# Reshaping a minibinder for a flavin oxidoreductase

The starting design is a 64-residue minibinder that rests its strands and a helix against a flavin oxidoreductase from Actinomycetes.

Target sequence: MTTAPHPSEPDRDVAHPAEAASLDGALDRESFGALFRRHPAGVAVVTLLDDGVPVGFTATSVISVSAQPAVLAFSINDTSSSWPAVSRAESVTINLLAADQRQVSTVFATSGVDRFAQADWQQLPTGEPVLRGTSGWISGHVLQRVPAGGSHLVLVAADRAQVFDAEPLVYRNRAYHQLIEYEI

Starting design: MEIWIESEQEGNRVSFKFYQRDDDGNIRVSDPTVIYVYDDNDFDERNGEFIGVLDDFRAFLESS

Folding the sequences together gives this model.
């Protein structure tokens, strides 16, 4: 034992201070990704009208930011085929998918298909496309598009919403799930 | 009340500052939230980092 080397302990006296102060304890990105792949997320489809043409894409990054003022956000890659439309949009709708809508989620995440030909949707009086059969939707106007390293964070002031009885669709570990309520 | 975000990028490091103007016109600002973005991030990695940024923004707004 005492003659065995100390094989696993990191050498803390090697060039540690400056680099450690900025990134000390940082989790490597593969482990970070693996952890967040296991984190459950609600599934949404962001829909908007761009020069009269309906546009939509699946998002799992929708977050409520503030209740008063009512603000939400989502992220979008700058390489997304929907980004040009989102970069011009004055308003969008966030469609919170229902548990039985995993096919809708897949369609709005698939490139090269006519997404709205396969979807059950209508327009709000203000023009934004809205999907039917969801657990709810929020429509609003874009406050800000914040650049974030080849993506944008899009802040939306919520103007209108509808809530329905349907239970939400959940995404985790590259698979879809539904919620089951615990009995008390 | 008015809220916004400013971002700043240096290489693959992106920092965010959160701003709030209250009803009296006073502005407060957060300490920076920093993420690292890579060309080969997959969807779940990128999504997890942005959820973290937005959670920090919400926490900043609730701390007033």

The binder's first strand runs alongside the target's Gln144 to Gly149. Its helix crosses a largely hydrophobic sheet that includes the target's Ile63, Val65, Leu153 and Leu155, while acidic residues around the start of the helix meet the target's Arg29, Arg37 and Arg174. Every structure and binding outcome here comes from computation, not experiment.

## Q9N/Y36F

How does Q9N/Y36F affect binding? It impairs predicted binding, so the starting design stays. The binder's Asn9 hydrogen-bonds to the target's backbone at Pro147 as well as Gly149, and its Phe36 reaches the target's Leu23. However, the binder shifts and loses salt bridges to the target's Arg29 and Arg174, which may outweigh those gains.

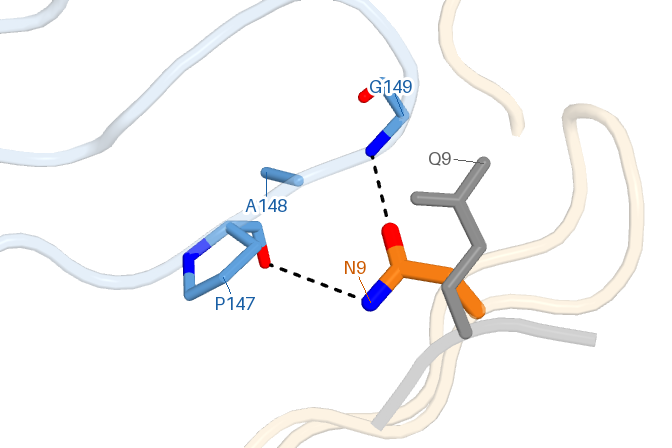
Q9N beside the target's Pro147, Ala148 and Gly149, with the old side chain gray, the new one orange and target residues blue. Dashes in these pictures mark polar contacts in a single prediction; the text goes by what most predictions agree on, which may be fewer bonds.

## F50L

Suppose F50L is introduced: what happens to binding? It is predicted to improve, making this the best design so far. In the binder's helix, leucine keeps phenylalanine's contacts with the target's Ser75 and Leu153 but gives up Ala148 and Ser151. The binder's Val53 and Leu54 now also reach the target's Leu153, suggesting that a smaller side chain lets the helix settle better.

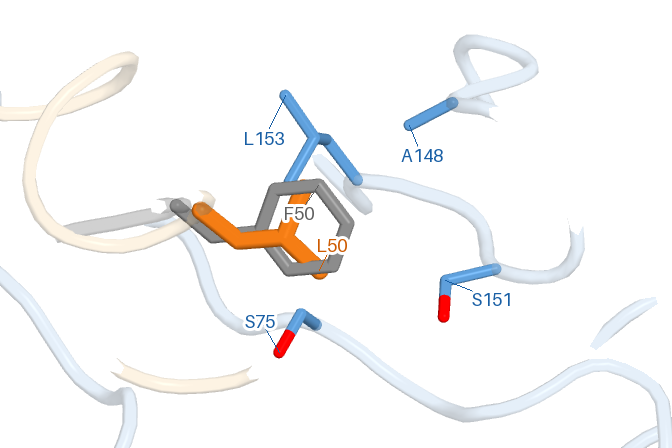
F50L with the target's Ser75, Ala148, Ser151 and Leu153.

## N41T/E49L

Does N41T/E49L help or hurt? It helps predicted binding, and both changes carry forward. The binder's loop residue Asn41 only grazes the target's Arg29, whereas threonine hydrogen-bonds to it, and the binder's Glu45 now leans on that arginine too. Binder position 49 just skims the target's Phe32 either way. The new hydrogen bond is a plausible cause, though neither change is tested alone.

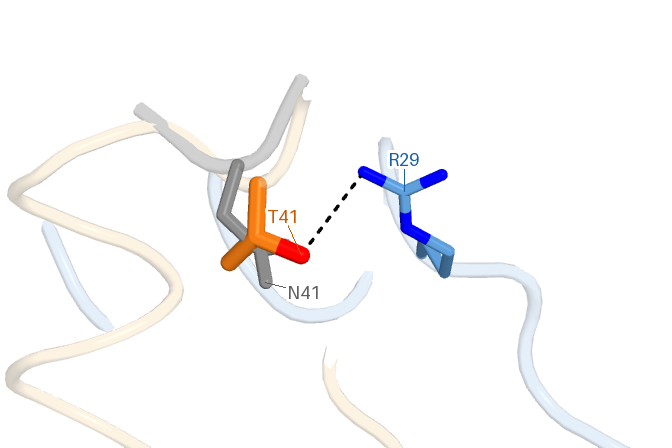
N41T beside the target's Arg29.

## I5D/D40W

In which direction does I5D/D40W push binding? Sharply downward in the prediction, and the pair is dropped. The variant cannot be placed reliably. Beforehand, the binder's Ile5 lies against the target's Val146 and Leu155, where a charge would probably be costly to bury. Tryptophan also cannot replace the salt bridge from the binder's Asp40 to the target's Arg29.

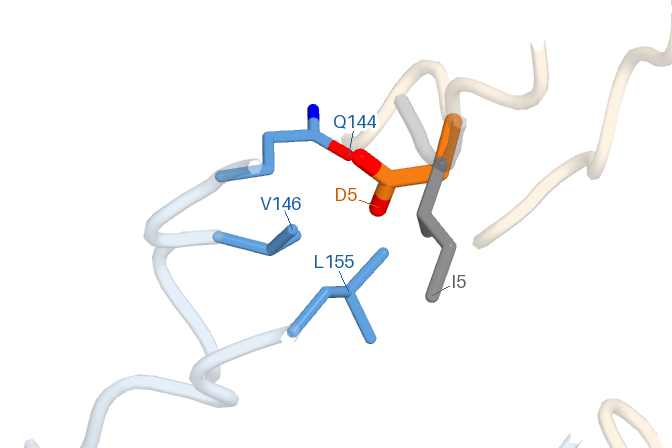
I5D laid onto the earlier design's pose, near the target's Gln144, Val146 and Leu155.

## R46Q/L54H

Does R46Q/L54H enhance binding? No, it greatly reduces predicted binding, and neither change is kept. The binder's Gln46 retains arginine's hydrogen bond to the target's Ser151 but loses the one to the Gly149 backbone. The binder's His54 touches the target's Ile63, Ala73 and Leu153 just as leucine does, but a polar ring probably suits that greasy patch poorly.

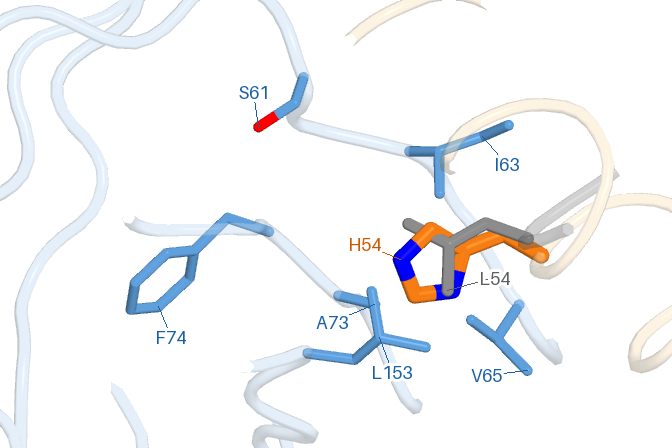
L54H among the target's Ile63, Val65, Ala73 and Leu153.

## F16L

What does F16L do to binding? Predicted binding suffers, so phenylalanine stays. From the binder's second strand, Phe16 covers the target's Val146, Ala148 and Leu153, while leucine only brushes Val146 and Leu153. The ring's reach seems necessary to fill this space.

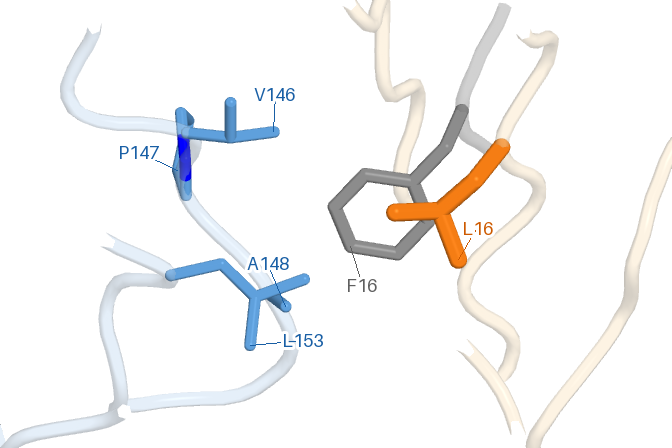
F16L facing the target's Val146, Pro147, Ala148 and Leu153.

## Y38F/D44S

What would happen with Y38F/D44S? Binding is expected to weaken, and the pair is set aside. Either ring at binder position 38 rests on the target's Arg29. The binder's Ser44 still touches the target's Arg37 but lacks aspartate's salt bridge to Arg174. Losing that charge may be the main cost, although some packing elsewhere also disappears.

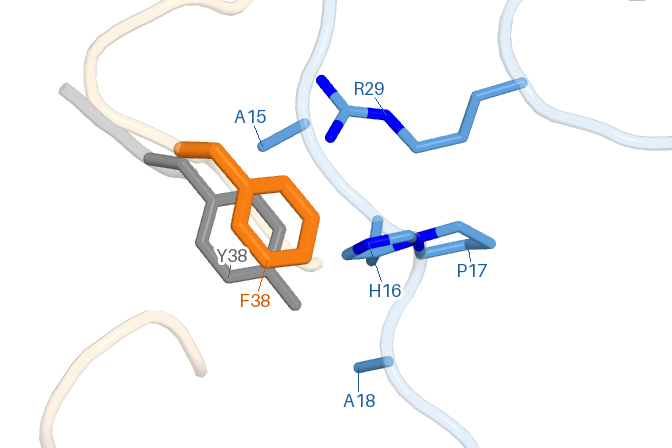
Y38F near the target's Arg29 and Ala15 to Ala18.

## Q9T/F57W

Is Q9T/F57W a help or a hindrance? It hurts predicted binding badly and is discarded. The binder's Gln9 hardly reaches the target's Gly149 at this stage, and threonine finds no lasting contact. The binder's Trp57 keeps phenylalanine's contacts with the target's Val65 and Leu155 and adds Val71, but the helix loses packing against the target's Ser61 and Ser75. The bulkier ring may unseat it.

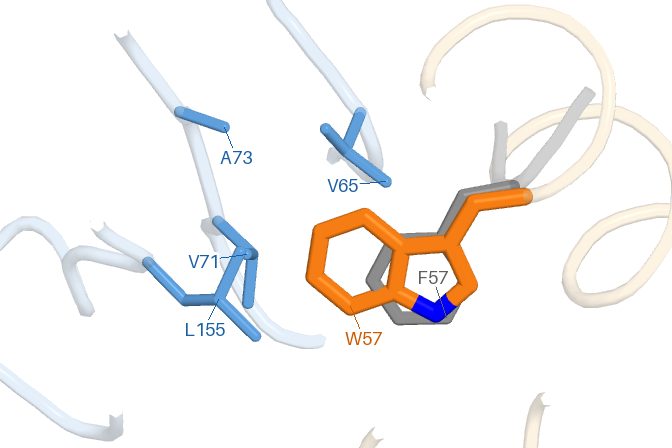
F57W with the target's Val65, Val71, Ala73 and Leu155.

## F57L

Which way does F57L move binding? Downward, by prediction, so it is not kept. Leucine still meets the target's Val65 but misses Leu155, and the binder's Ile3 loses touch with the target's Val71. Being hydrophobic is apparently not enough here.

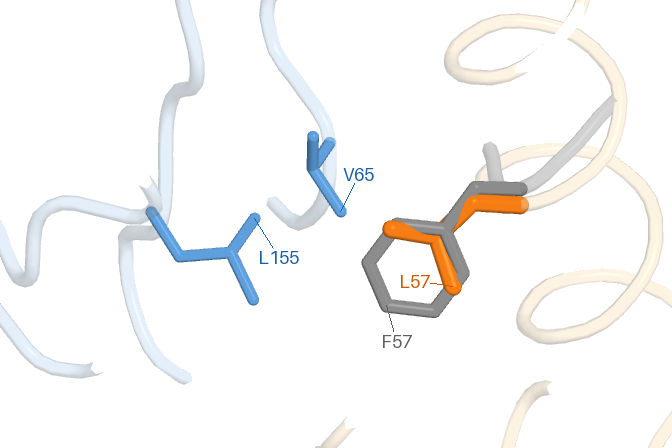
F57L beside the target's Val65 and Leu155.

## I5N/R46Y

Does I5N/R46Y strengthen binding? No, predicted binding falls steeply, and both changes are dropped. With no dependable pose, only the old contacts offer clues. Asparagine would put a polar group against the target's Val146 and Leu155, while tyrosine replaces the binder arginine that hydrogen-bonds to the target's Gly149 and Ser151. Either could be responsible.

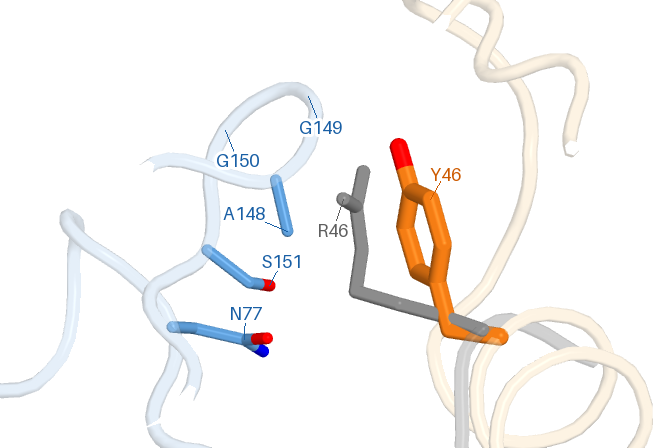
R46Y laid onto the earlier design's pose, near the target's Asn77 and Ala148 to Ser151.

## F57V

How does binding fare with F57V? It is predicted to be impaired, and the binder keeps Phe57. Like leucine, valine touches the target's Val65 but falls short of Leu155, supporting the idea that this side chain needs to span both.

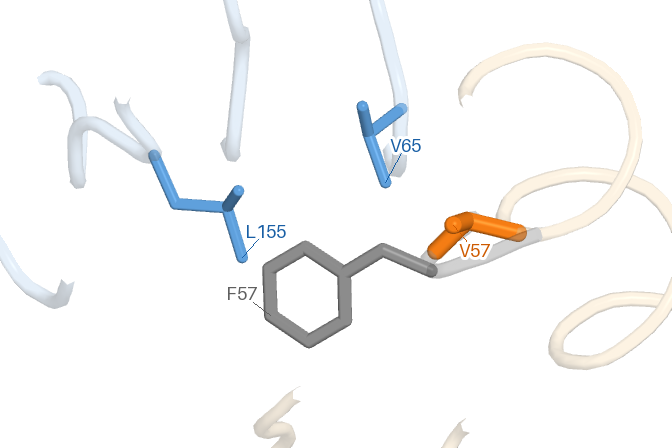
F57V beside the target's Val65 and Leu155.

## F16Q/I51P

Suppose the binder carries F16Q/I51P: what follows? Binding is expected to weaken greatly, so neither change stays. No trustworthy pose emerges. Glutamine removes the ring covering the target's Val146, Ala148 and Leu153. Proline, which lacks a backbone NH, may distort the binder's helix just where its Ile51 meets the target's Ser61 and Ile63.

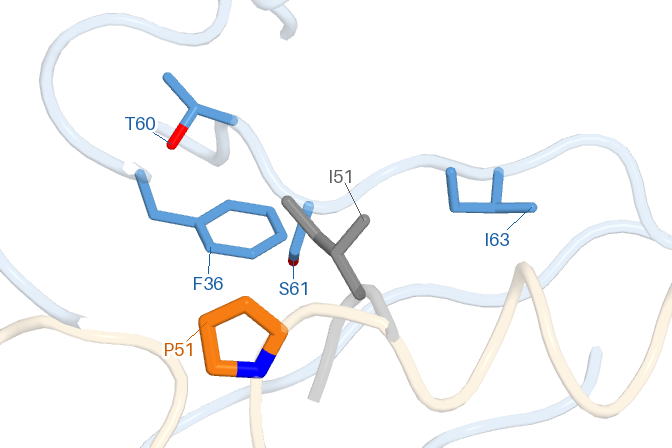
I51P laid onto the earlier design's pose, near the target's Phe36, Thr60, Ser61 and Ile63.

## M1I/R46M

Does M1I/R46M hurt or help? It hurts predicted binding and is left behind. At the binder's N-terminus, isoleucine sits on the target's Pro69 as methionine does. The binder's Met46, however, only skims the target's Ala148, Gly149 and Ser151, making the loss of arginine's hydrogen bonds the likelier cause.

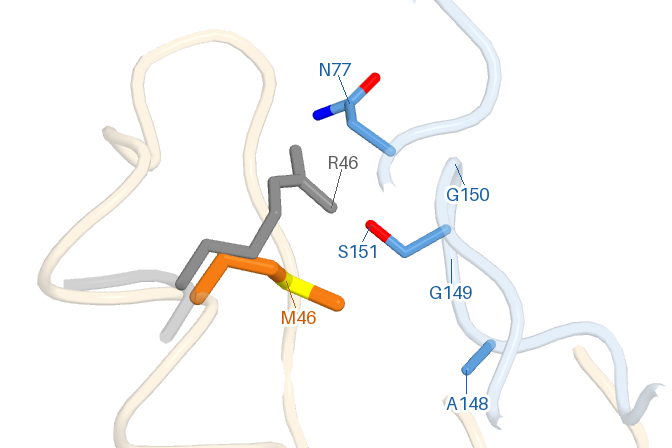
R46M with the target's Asn77 and Ala148 to Ser151.

## Y38D/D55L

Where does Y38D/D55L take binding? Upward in the prediction, giving a new best design so far. The binder's Asp55 scarcely meets the target's Ile63, whereas leucine nestles against it. At binder position 38, aspartate gives up most of tyrosine's contact with the target's Arg29.

The pose shifts too: the binder's Gln9 and Val37 engage the target's Gly149 again, while the binder's Asp40 loses its salt bridge to the target's Arg29. Better coverage of the hydrophobic sheet may explain the gain, but the two changes cannot be separated.

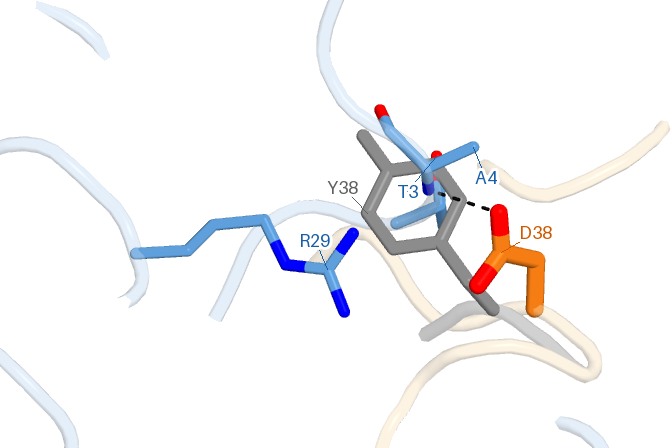
Y38D near the target's Thr3, Ala4 and Arg29.

## Y36P/R58V

Does Y36P/R58V enhance binding? No, it reduces predicted binding and is not adopted. Proline, generally a poor fit for a strand, trades tyrosine's contact with the target's Leu23 for one with Arg29. The binder's Val58 still touches the target's Val65 but loses arginine's hydrogen bond to the Ser64 backbone. Hydrogen bonds from the binder's Gln9 and Arg46 to the target's Gly149 and Ser151 also go, so the cost may be spread widely.

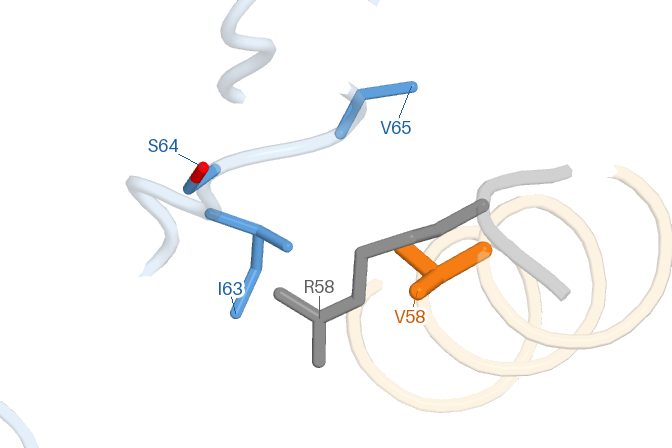
R58V beside the target's Ile63, Ser64 and Val65.

## What this target wants

The best design overall carries Y38D/N41T/E49L/F50L/D55L. It is predicted to bind far better than the starting design, with a confidently modelled interface.

Final design: MEIWIESEQEGNRVSFKFYQRDDDGNIRVSDPTVIYVDDDTDFDERNGLLIGVLLDFRAFLESS

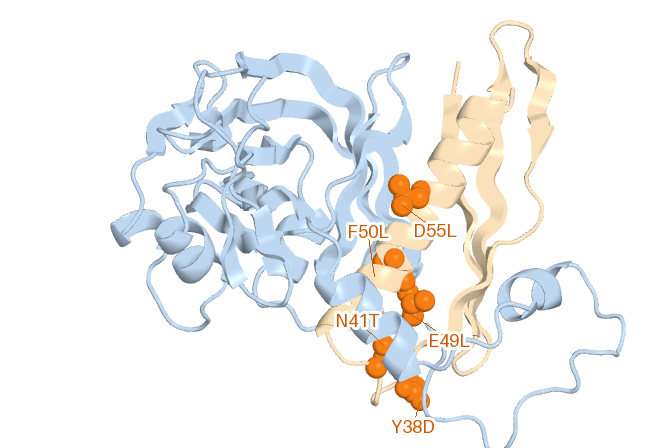
The final complex, with the target pale blue, the binder pale orange and side chains that differ from the start as orange spheres.

The predictions favor well-sized hydrophobic side chains over the target's sheet. The clearest evidence is for phenylalanine at binder positions 16 and 57, and leucine rather than phenylalanine at 50. Paired changes suggest keeping the binder's Ile5, Ile51, Leu54 and Leu55 as well.

Around that core, and again judging from paired changes, they favor binder arginines at 46 and 58 that hydrogen-bond to the target's backbone, an acid at 44 for the target's Arg174, and threonine at 41 for its Arg29. They argue against polar residues in the core, proline in the helix or strands, and probably extra bulk at binder position 57.